Tuning a nanobody against a Flavobacteriaceae helix-turn-helix protein

The starting design is a nanobody modelled against a helix-turn-helix protein from Flavobacteriaceae, possibly a single domain of it.

Target sequence: MKTDSIILLKLIGRRIKELREQKNLSQLQLANEVDLSKTHLGRIERAESNVTVESLTRIANYFEVRITYFFESEE

Starting nanobody: QVQLQESGGGLVQPGGSLTLSCAASGYTDGIALYGWFRQAPGKENEGVAAITVEDGRPTYADSVKGRFTISRDNAKDTVYLRMNSLKPEDTAIYYCASVDLSGWSSPIKFYWGQGTQVTVSS

Folding the sequences together gives this model.
């Protein structure tokens, strides 16, 4: 994974964490809703692993946002 | 495989304007979003602007809203960043990036350009 890609992974992880905390969900609670392990969700939020389109789509659908939300520059 | 090539950087006085270009080539069908990022001396990279391919919706970092405009030429796979009212704080290497969302079971793919220097100085 190139250093430049870590910036996008950090953005994804931050946005997932923000959405999760706005709904007062633990990592375990969100992971169960989107069919991920708690450990894997934690790594995604901390930008320690990449995410598949399938997994990110499940998260996007749960929060009712477009998948491109996770890559937009606002905030 | 996607290649991104930035151009248009340079030296400009405060208050000046510059337009950056990012030409995309290769297999671009899976790209869902293009973005501009920048890295100033001694700082981490930050997102500047992004544009979706599907509907051309732009988003901007707060620090550049009202001054920068991102746009895309669909026919040429080229993304632009028009920068007005430039400040010394805008001095940075500017990178074009793209996000490929076509690989359902694969990790998300990111492509980056080599960067173009923008210097705002008297």
């Amino acid at each position: 994974m190139k250093t430049d890609s870590i910036i996008l992974l950090k953005l994804i992880g931050r946005r997932i964490k923000e959405l999760r905390e706005q709904k007062n969900l633990s990592q375990l609670q969100l992971a169960n809703e989107v069919d991920l392990s708690k450990t894997h969700l934690g790594r995604i939020e901390r930008a320690e692993s990449n995410v598949t389109v399938e997994s990110l789509t499940r998260i996007a659908n749960y929060f009712e946002v477009r998948i491109t939300y996770f890559f937009e520059s606002e905030e | 495989q996607v290649q991104l090539q930035e151009s248009g950087g340079g030296l400009v006085q405060p208050g000046g304007s510059l337009t950056l270009s990012c030409a995309a080539s290769g297999y671009t069908d899976g790209i869902a979003l293009y973005g501009w990022f920048r890295q100033a001396p001694g700082k981490e990279n930050e997102g500047v602007a992004a544009i979706t391919v599907e509907d051309g919706r732009p988003t901007y970092a707060d620090s550049v809203k009202g001054r920068f405009t991102i746009s895309r030429d669909n026919a040429k796979d080229t993304v632009y960043l028009r920068m007005n009212s430039l400040k010394p704080e805008d001095t940075a290497i500017y990178y074009c990036a793209s996000v490929d969302l076509s690989g359902w079971s694969s990790p998300i793919k990111f492509y980056w350009g080599q960067g173009t220097q923008v210097t705002v100085s008297s």

Residues are numbered sequentially along each chain, not by an antibody scheme. The nanobody's CDR3 loop lies across a hydrophobic patch that includes the target's Val53, Leu56, Ile67 and Phe71, and hydrogen-bonds to the backbone around target Val51. Framework residues Phe37 and Trp112 cover the target's first helix near Leu8, while CDR2 faces target Arg66 and the tail around Glu72.

The structures and binding effects described here, however plausible, are computed predictions and have not been measured. Each candidate adds one nanobody mutation to the reference, the best design so far, and is compared with it.

The first candidate is I108L. In CDR3, Ile108 rests against the target's Val51, Val53, Leu56 and Phe71. On a quick pass, the mutation seems to hurt predicted binding. Leucine keeps the backbone hydrogen bonds but misses target Leu56, and the nanobody's Phe110 loses touch with target Phe71. Isoleucine's branching probably fits this patch better, and it stays.

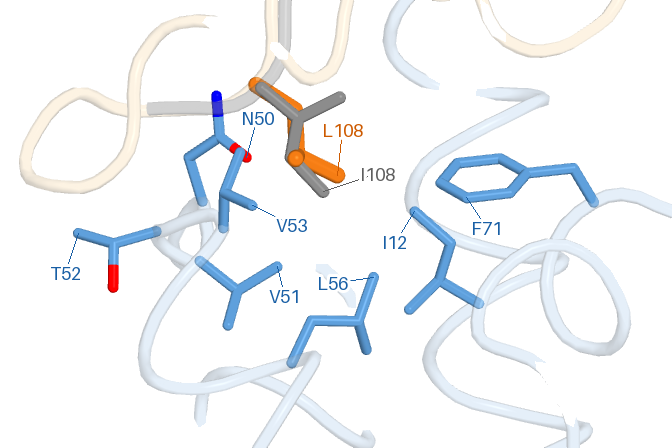
I108L beside target Val51, Val53, Leu56 and Phe71, with the old side chain gray, the new one orange and target residues blue. Dashes in these pictures mark polar contacts in a single prediction; the discussion ignores those that don't recur across predictions.

L33G removes a CDR1 side chain that leans on target Phe71. Owing to this mutation, the modelled complex weakens. No reliable binding arrangement emerges, so there are no new contacts to read. Glycine presumably leaves the aromatic ring less covered and loosens the backbone. Leu33 is kept.

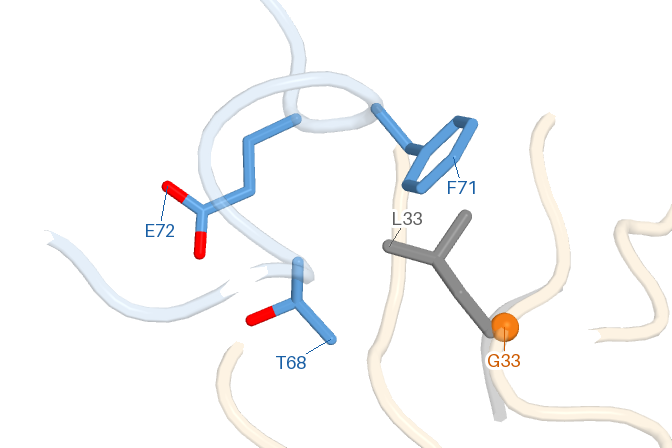
L33G with target Thr68, Phe71 and Glu72.

R57H alters CDR2, where Arg57 forms a salt bridge with target Glu72 but also lies near the positive target Arg66. Against the target, it makes for a better predicted binder. The shorter, mostly neutral histidine only grazes Glu72. An attraction and a repulsion disappear together, so the contacts do not settle why it helps. This candidate becomes the reference.

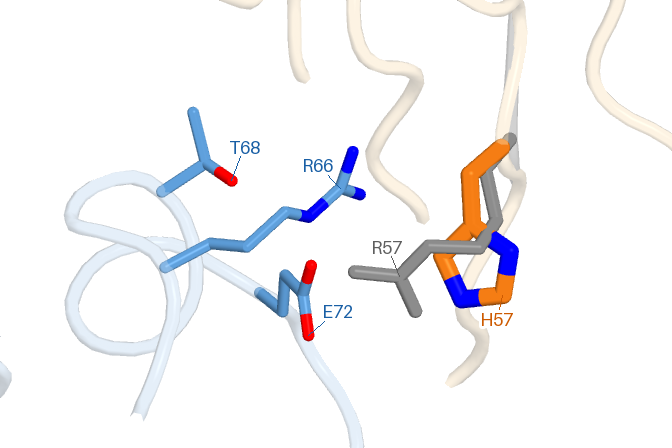
R57H with target Arg66, Thr68 and Glu72.

L101Q puts an amide in CDR3 where Leu101 nestles against target Ile67 and Phe71. Predicted binding suffers badly, and the model cannot place the nanobody with confidence. A polar group would likely give up water here without finding hydrogen-bond partners. The mutation is dropped.

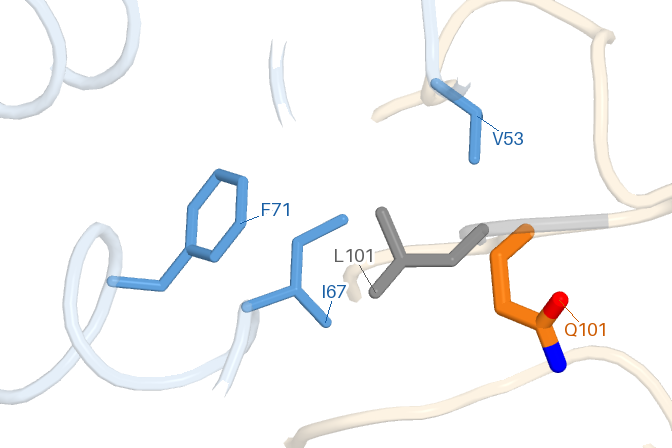
L101Q laid onto the reference pose, near target Val53, Ile67 and Phe71.

L101D replaces the same leucine, still against target Ile67 and Phe71, with aspartate. With this change, the computed complex weakens sharply, again with no trustworthy pose. Burying a charge among hydrocarbon side chains is costly, which probably accounts for the result. Leu101 remains.

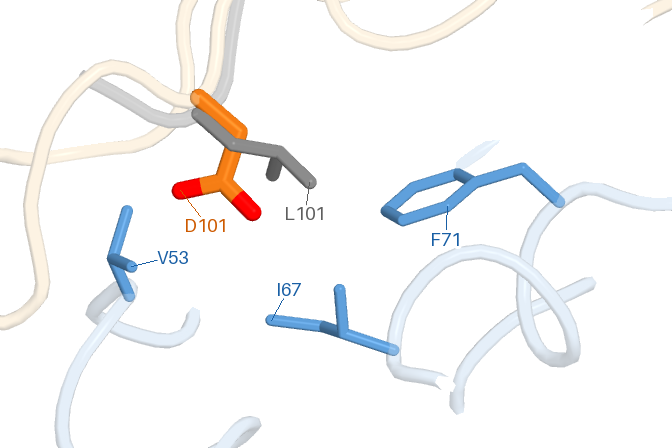
L101D overlaid on the reference pose, with target Val53, Ile67 and Phe71.

P107R changes the CDR3 proline that touches target Asn50. It makes for a worse predicted binder. Arginine holds the same contact and adds none, so the contacts offer little explanation. Proline's rigid ring may help shape the loop next to the nanobody's Ile108, and it is retained.

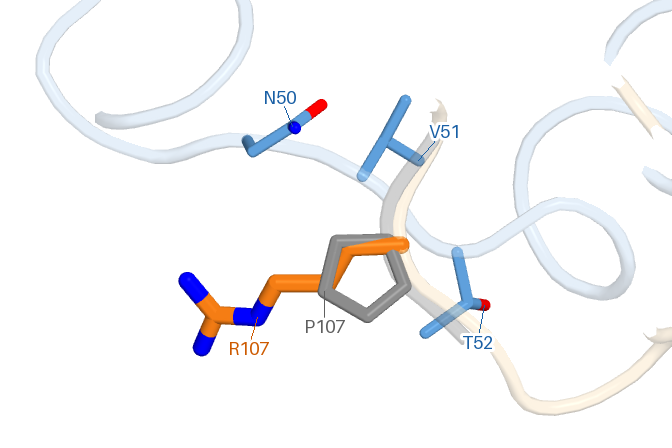
P107R alongside target Asn50, Val51 and Thr52.

V99I adds a methyl group to Val99, a CDR3 residue in contact with target Phe71. A quick look suggests that modelled binding declines. Isoleucine keeps Phe71 and also reaches target Leu8, but an extra contact need not mean a better fit. The space may already be full, so valine stays.

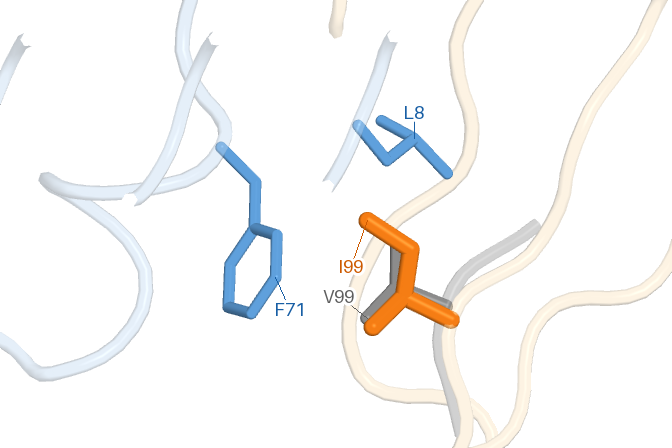
V99I with target Leu8 and Phe71.

L101M tries methionine in place of the leucine against target Ile67 and Phe71. The predicted complex weakens as a result. Methionine keeps those partners and reaches target Val53, while other contacts shift and the nanobody's Ala49 and Thr59 lose hydrogen bonds to target Ser73. The penalty is milder than for glutamine or aspartate, suggesting that hydrophobicity matters most and leucine's shape adds to it. The reference stands.

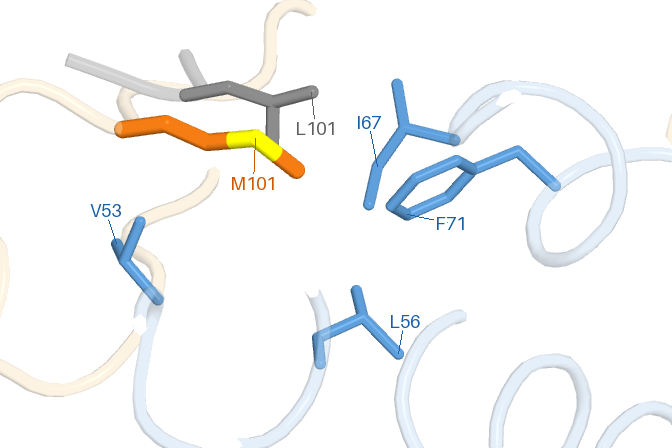
L101M with target Val53, Leu56, Ile67 and Phe71.

L33F enlarges the CDR1 leucine that meets target Phe71. Against this target, it makes for a much worse predicted binder. The ring touches target Thr68 and Phe71, and some contacts form elsewhere, but the hydrogen bonds from the nanobody's Ala49 and Thr59 to target Ser73 vanish. With glycine also unfavorable, the site appears to suit a medium-sized side chain. Leucine is kept.

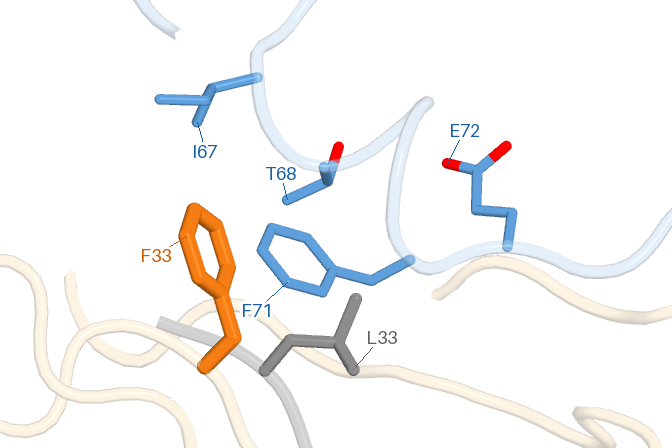
L33F with target Ile67, Thr68, Phe71 and Glu72.

A50T modifies a CDR2 alanine that hardly reaches target Phe71, Glu72 and Ser73. At first glance, it seems to help computed binding. Threonine settles against Glu72, and the nanobody's Trp112 gains a hydrogen bond to target Ser5. A small polar side chain plausibly fills spare room beside the polar tail. A50T joins R57H in the reference.

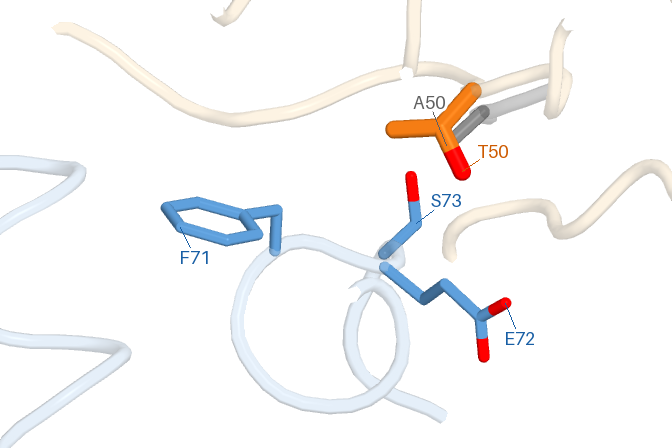
A50T with target Phe71, Glu72 and Ser73.

S106T concerns a CDR3 serine whose backbone hydrogen-bonds to that of target Val53. After this mutation, the modelled complex holds about as well as before. Threonine only brushes the target, while the nanobody's Trp104 gains contact with target Val53, perhaps compensating for the lost bond. Ser106 is retained.

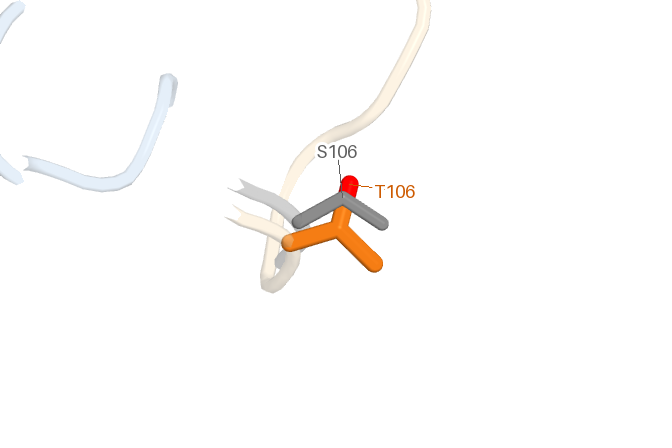
S106T, with no target residue close enough to be drawn.

T52Y swaps the nanobody's Thr52, which sits against target Thr68, for tyrosine. The result is a far worse predicted binder. Tyrosine finds no new partner, and hydrogen bonds are lost between the nanobody's Ala49 and target Ser73 and between its Trp112 and target Ser5. The bulky ring may nudge the whole nanobody out of position. It is discarded.

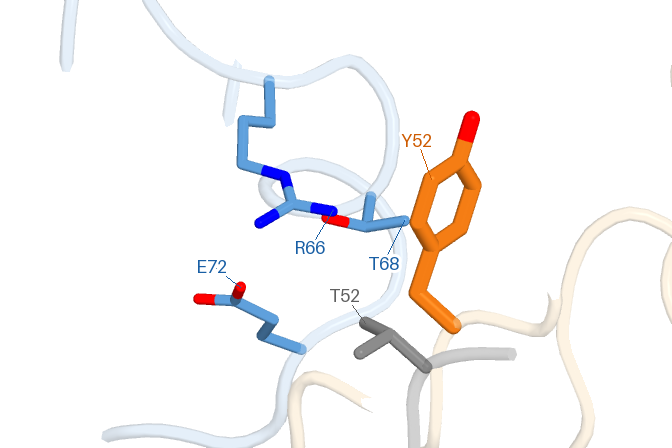
T52Y with target Arg66, Thr68 and Glu72.

H57K places lysine where His57 lightly touches target Arg66 and Glu72. The mutation seems neutral for predicted binding. Lysine restores both the salt bridge to Glu72 and the like-charge approach to Arg66. Since it matches histidine anyway, charge repulsion alone cannot explain arginine's poorer showing, and arginine's bulkier tip may matter. His57 stays.

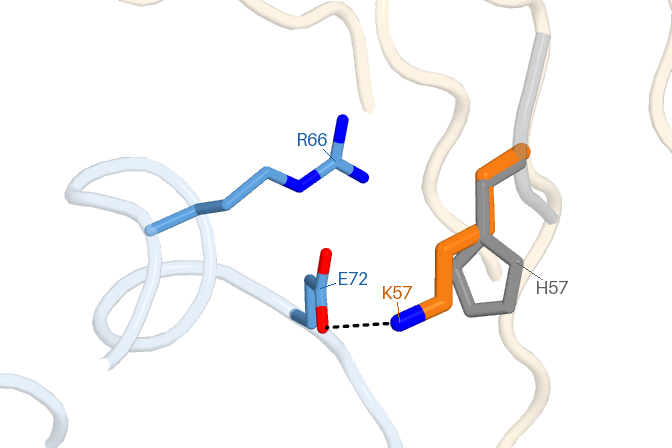
H57K with target Arg66 and Glu72.

T50I exchanges the hydroxyl of the nanobody's Thr50, next to target Glu72, for a larger hydrocarbon branch. Owing to this, the modelled complex weakens greatly. Isoleucine reaches target Phe71 as well, but the nanobody's Ala49 and Thr59 lose their hydrogen bonds to target Ser73. The added bulk probably displaces the tail, so threonine remains.

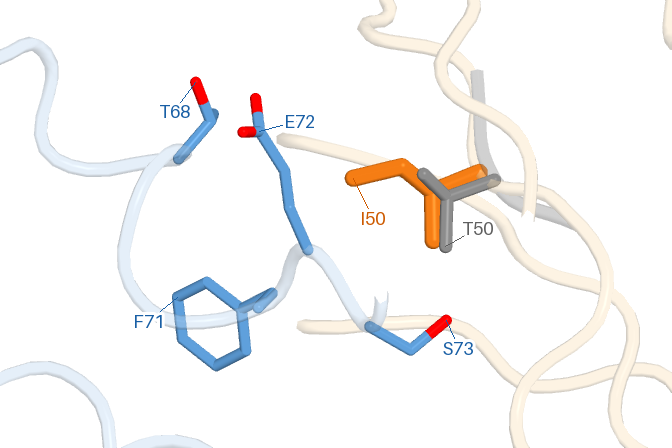
T50I with target Thr68, Phe71, Glu72 and Ser73.

T59R changes a CDR2 threonine that touches target Glu72 and hydrogen-bonds to the backbone of target Ser73. It makes for a better predicted binder. Arginine lies along both residues and forms a salt bridge with Glu72, while the nanobody's Thr50 takes over hydrogen bonding to Ser73 and its Leu33 shifts from target Thr68 to Glu72. A long, positive side chain likely complements this acidic tail. T59R enters the reference.

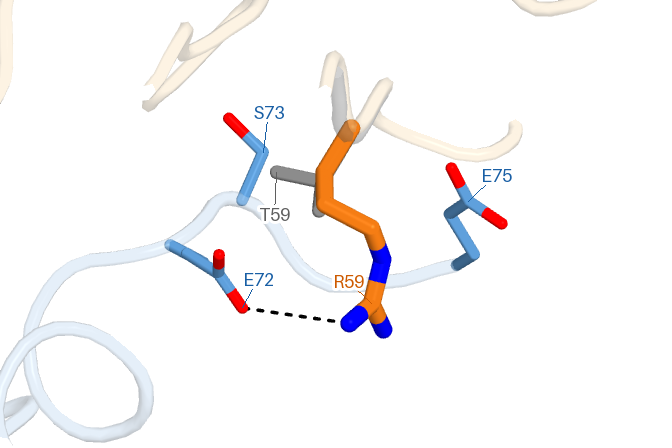
T59R with target Glu72, Ser73 and Glu75.

R59H substitutes histidine for that arginine, with its salt bridge to target Glu72 and contact with Ser73. Predicted binding falls steeply. Histidine hydrogen-bonds to the Ser73 backbone, but the salt bridge goes, as do the contacts of the nanobody's Leu33 and Thr50 with Glu72 and the bond from its Ala49 to Ser73. Charge and reach both appear to count, and Arg59 is kept.

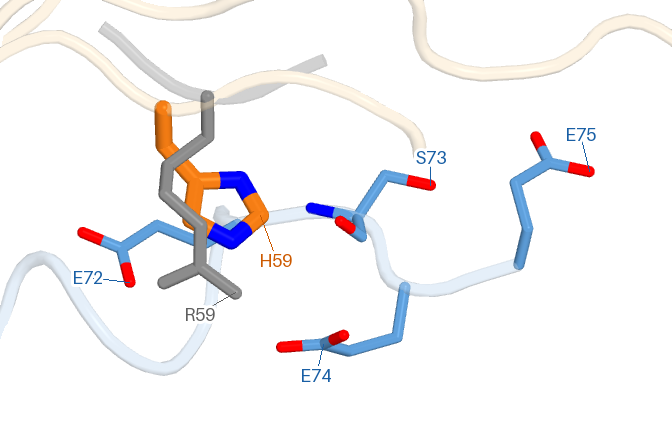
R59H with target Glu72, Ser73, Glu74 and Glu75.

A32D introduces an acid in CDR1, where Ala32 scarcely touches target Thr68. With it, the computed complex becomes much weaker. Aspartate makes equally little contact, leaving the loss unexplained, though it might disturb the loop that carries the nanobody's Leu33. Alanine stays.

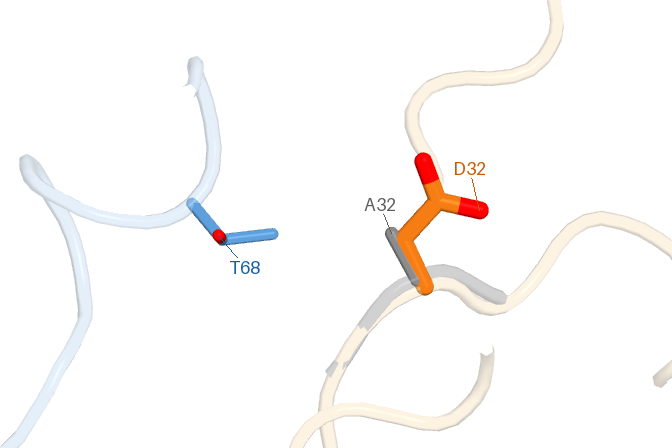
A32D near target Thr68.

T50E replaces the nanobody's Thr50, which now lies against target Glu72 and Ser73 and hydrogen-bonds to the latter. It makes for a far worse predicted binder. The nanobody adopts a different pose, with glutamate contacting target Arg66, Ile67 and Thr68 and hydrogen-bonding to the last two. Like isoleucine, it is probably too large for the original site, and its charge would face the acidic tail. The mutation is dropped.

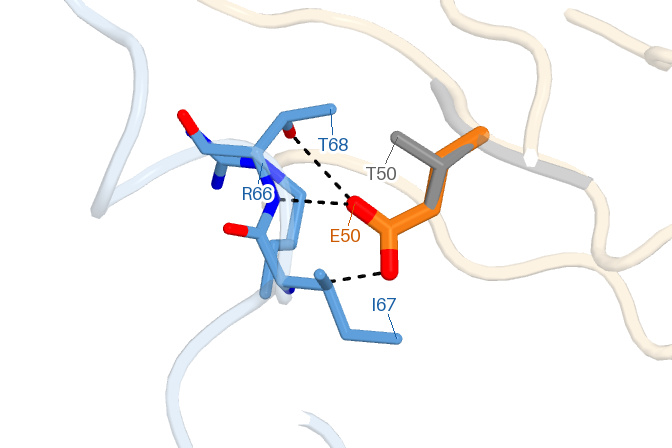
T50E with target Arg66, Ile67 and Thr68, the earlier nanobody laid onto the new pose.

S105A removes the hydroxyl from a CDR3 serine that just skims target Thr52. Modelled binding seems unchanged. Alanine is equally peripheral, and a distant salt bridge between the nanobody's Lys65 and target Glu75 brings no evident gain. The hydroxyl apparently contributes little, and the reference keeps Ser105.

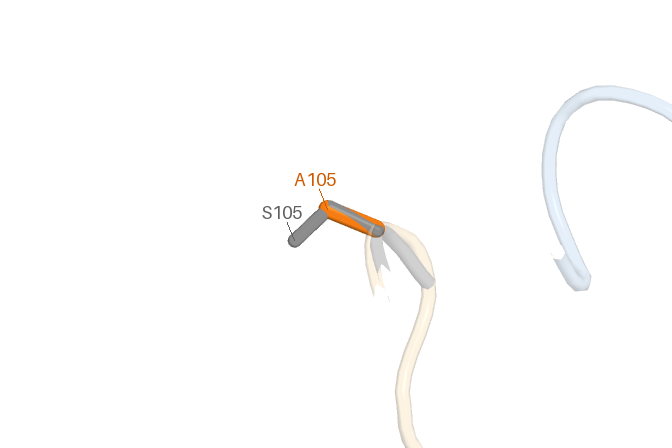
S105A, with no target residue near enough to appear.

The best design overall carries A50T, R57H and T59R, all in CDR2. It is predicted to bind far better than the start, with a confidently modelled interface.

Final nanobody: QVQLQESGGGLVQPGGSLTLSCAASGYTDGIALYGWFRQAPGKENEGVATITVEDGHPRYADSVKGRFTISRDNAKDTVYLRMNSLKPEDTAIYYCASVDLSGWSSPIKFYWGQGTQVTVSS

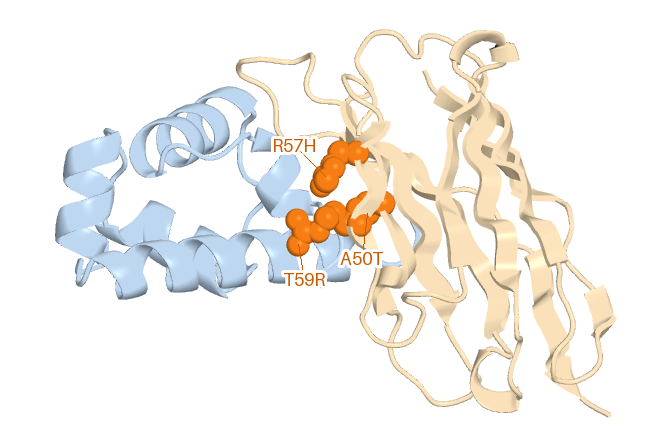
The whole final complex, with the target pale blue, the nanobody pale orange and the side chains changed by A50T, R57H and T59R as orange spheres.

Against this target, the predictions favor closely fitted aliphatic side chains around its Phe71, supplied by the nanobody's Leu33, Val99, Leu101 and Ile108. Even conservative swaps are unfavorable there, and a polar or charged residue at 101 is especially costly. Pro107 is preferred to arginine, while nanobody positions 105 and 106 tolerate the small changes tried. The nanobody's Phe37, Trp104, Phe110 and Trp112 provide further aromatic contacts with the target's helices, though none is tested by mutation.

Along the target's acidic tail, the predictions favor a small, polar threonine at nanobody position 50, histidine or lysine at 57, and a long, positive arginine at 59 that pairs with target Glu72. They argue against bulk at nanobody positions 33, 50 and 52, acids at 32 and 50, and changes that add a local contact at the expense of the hydrogen bonds to target Ser73.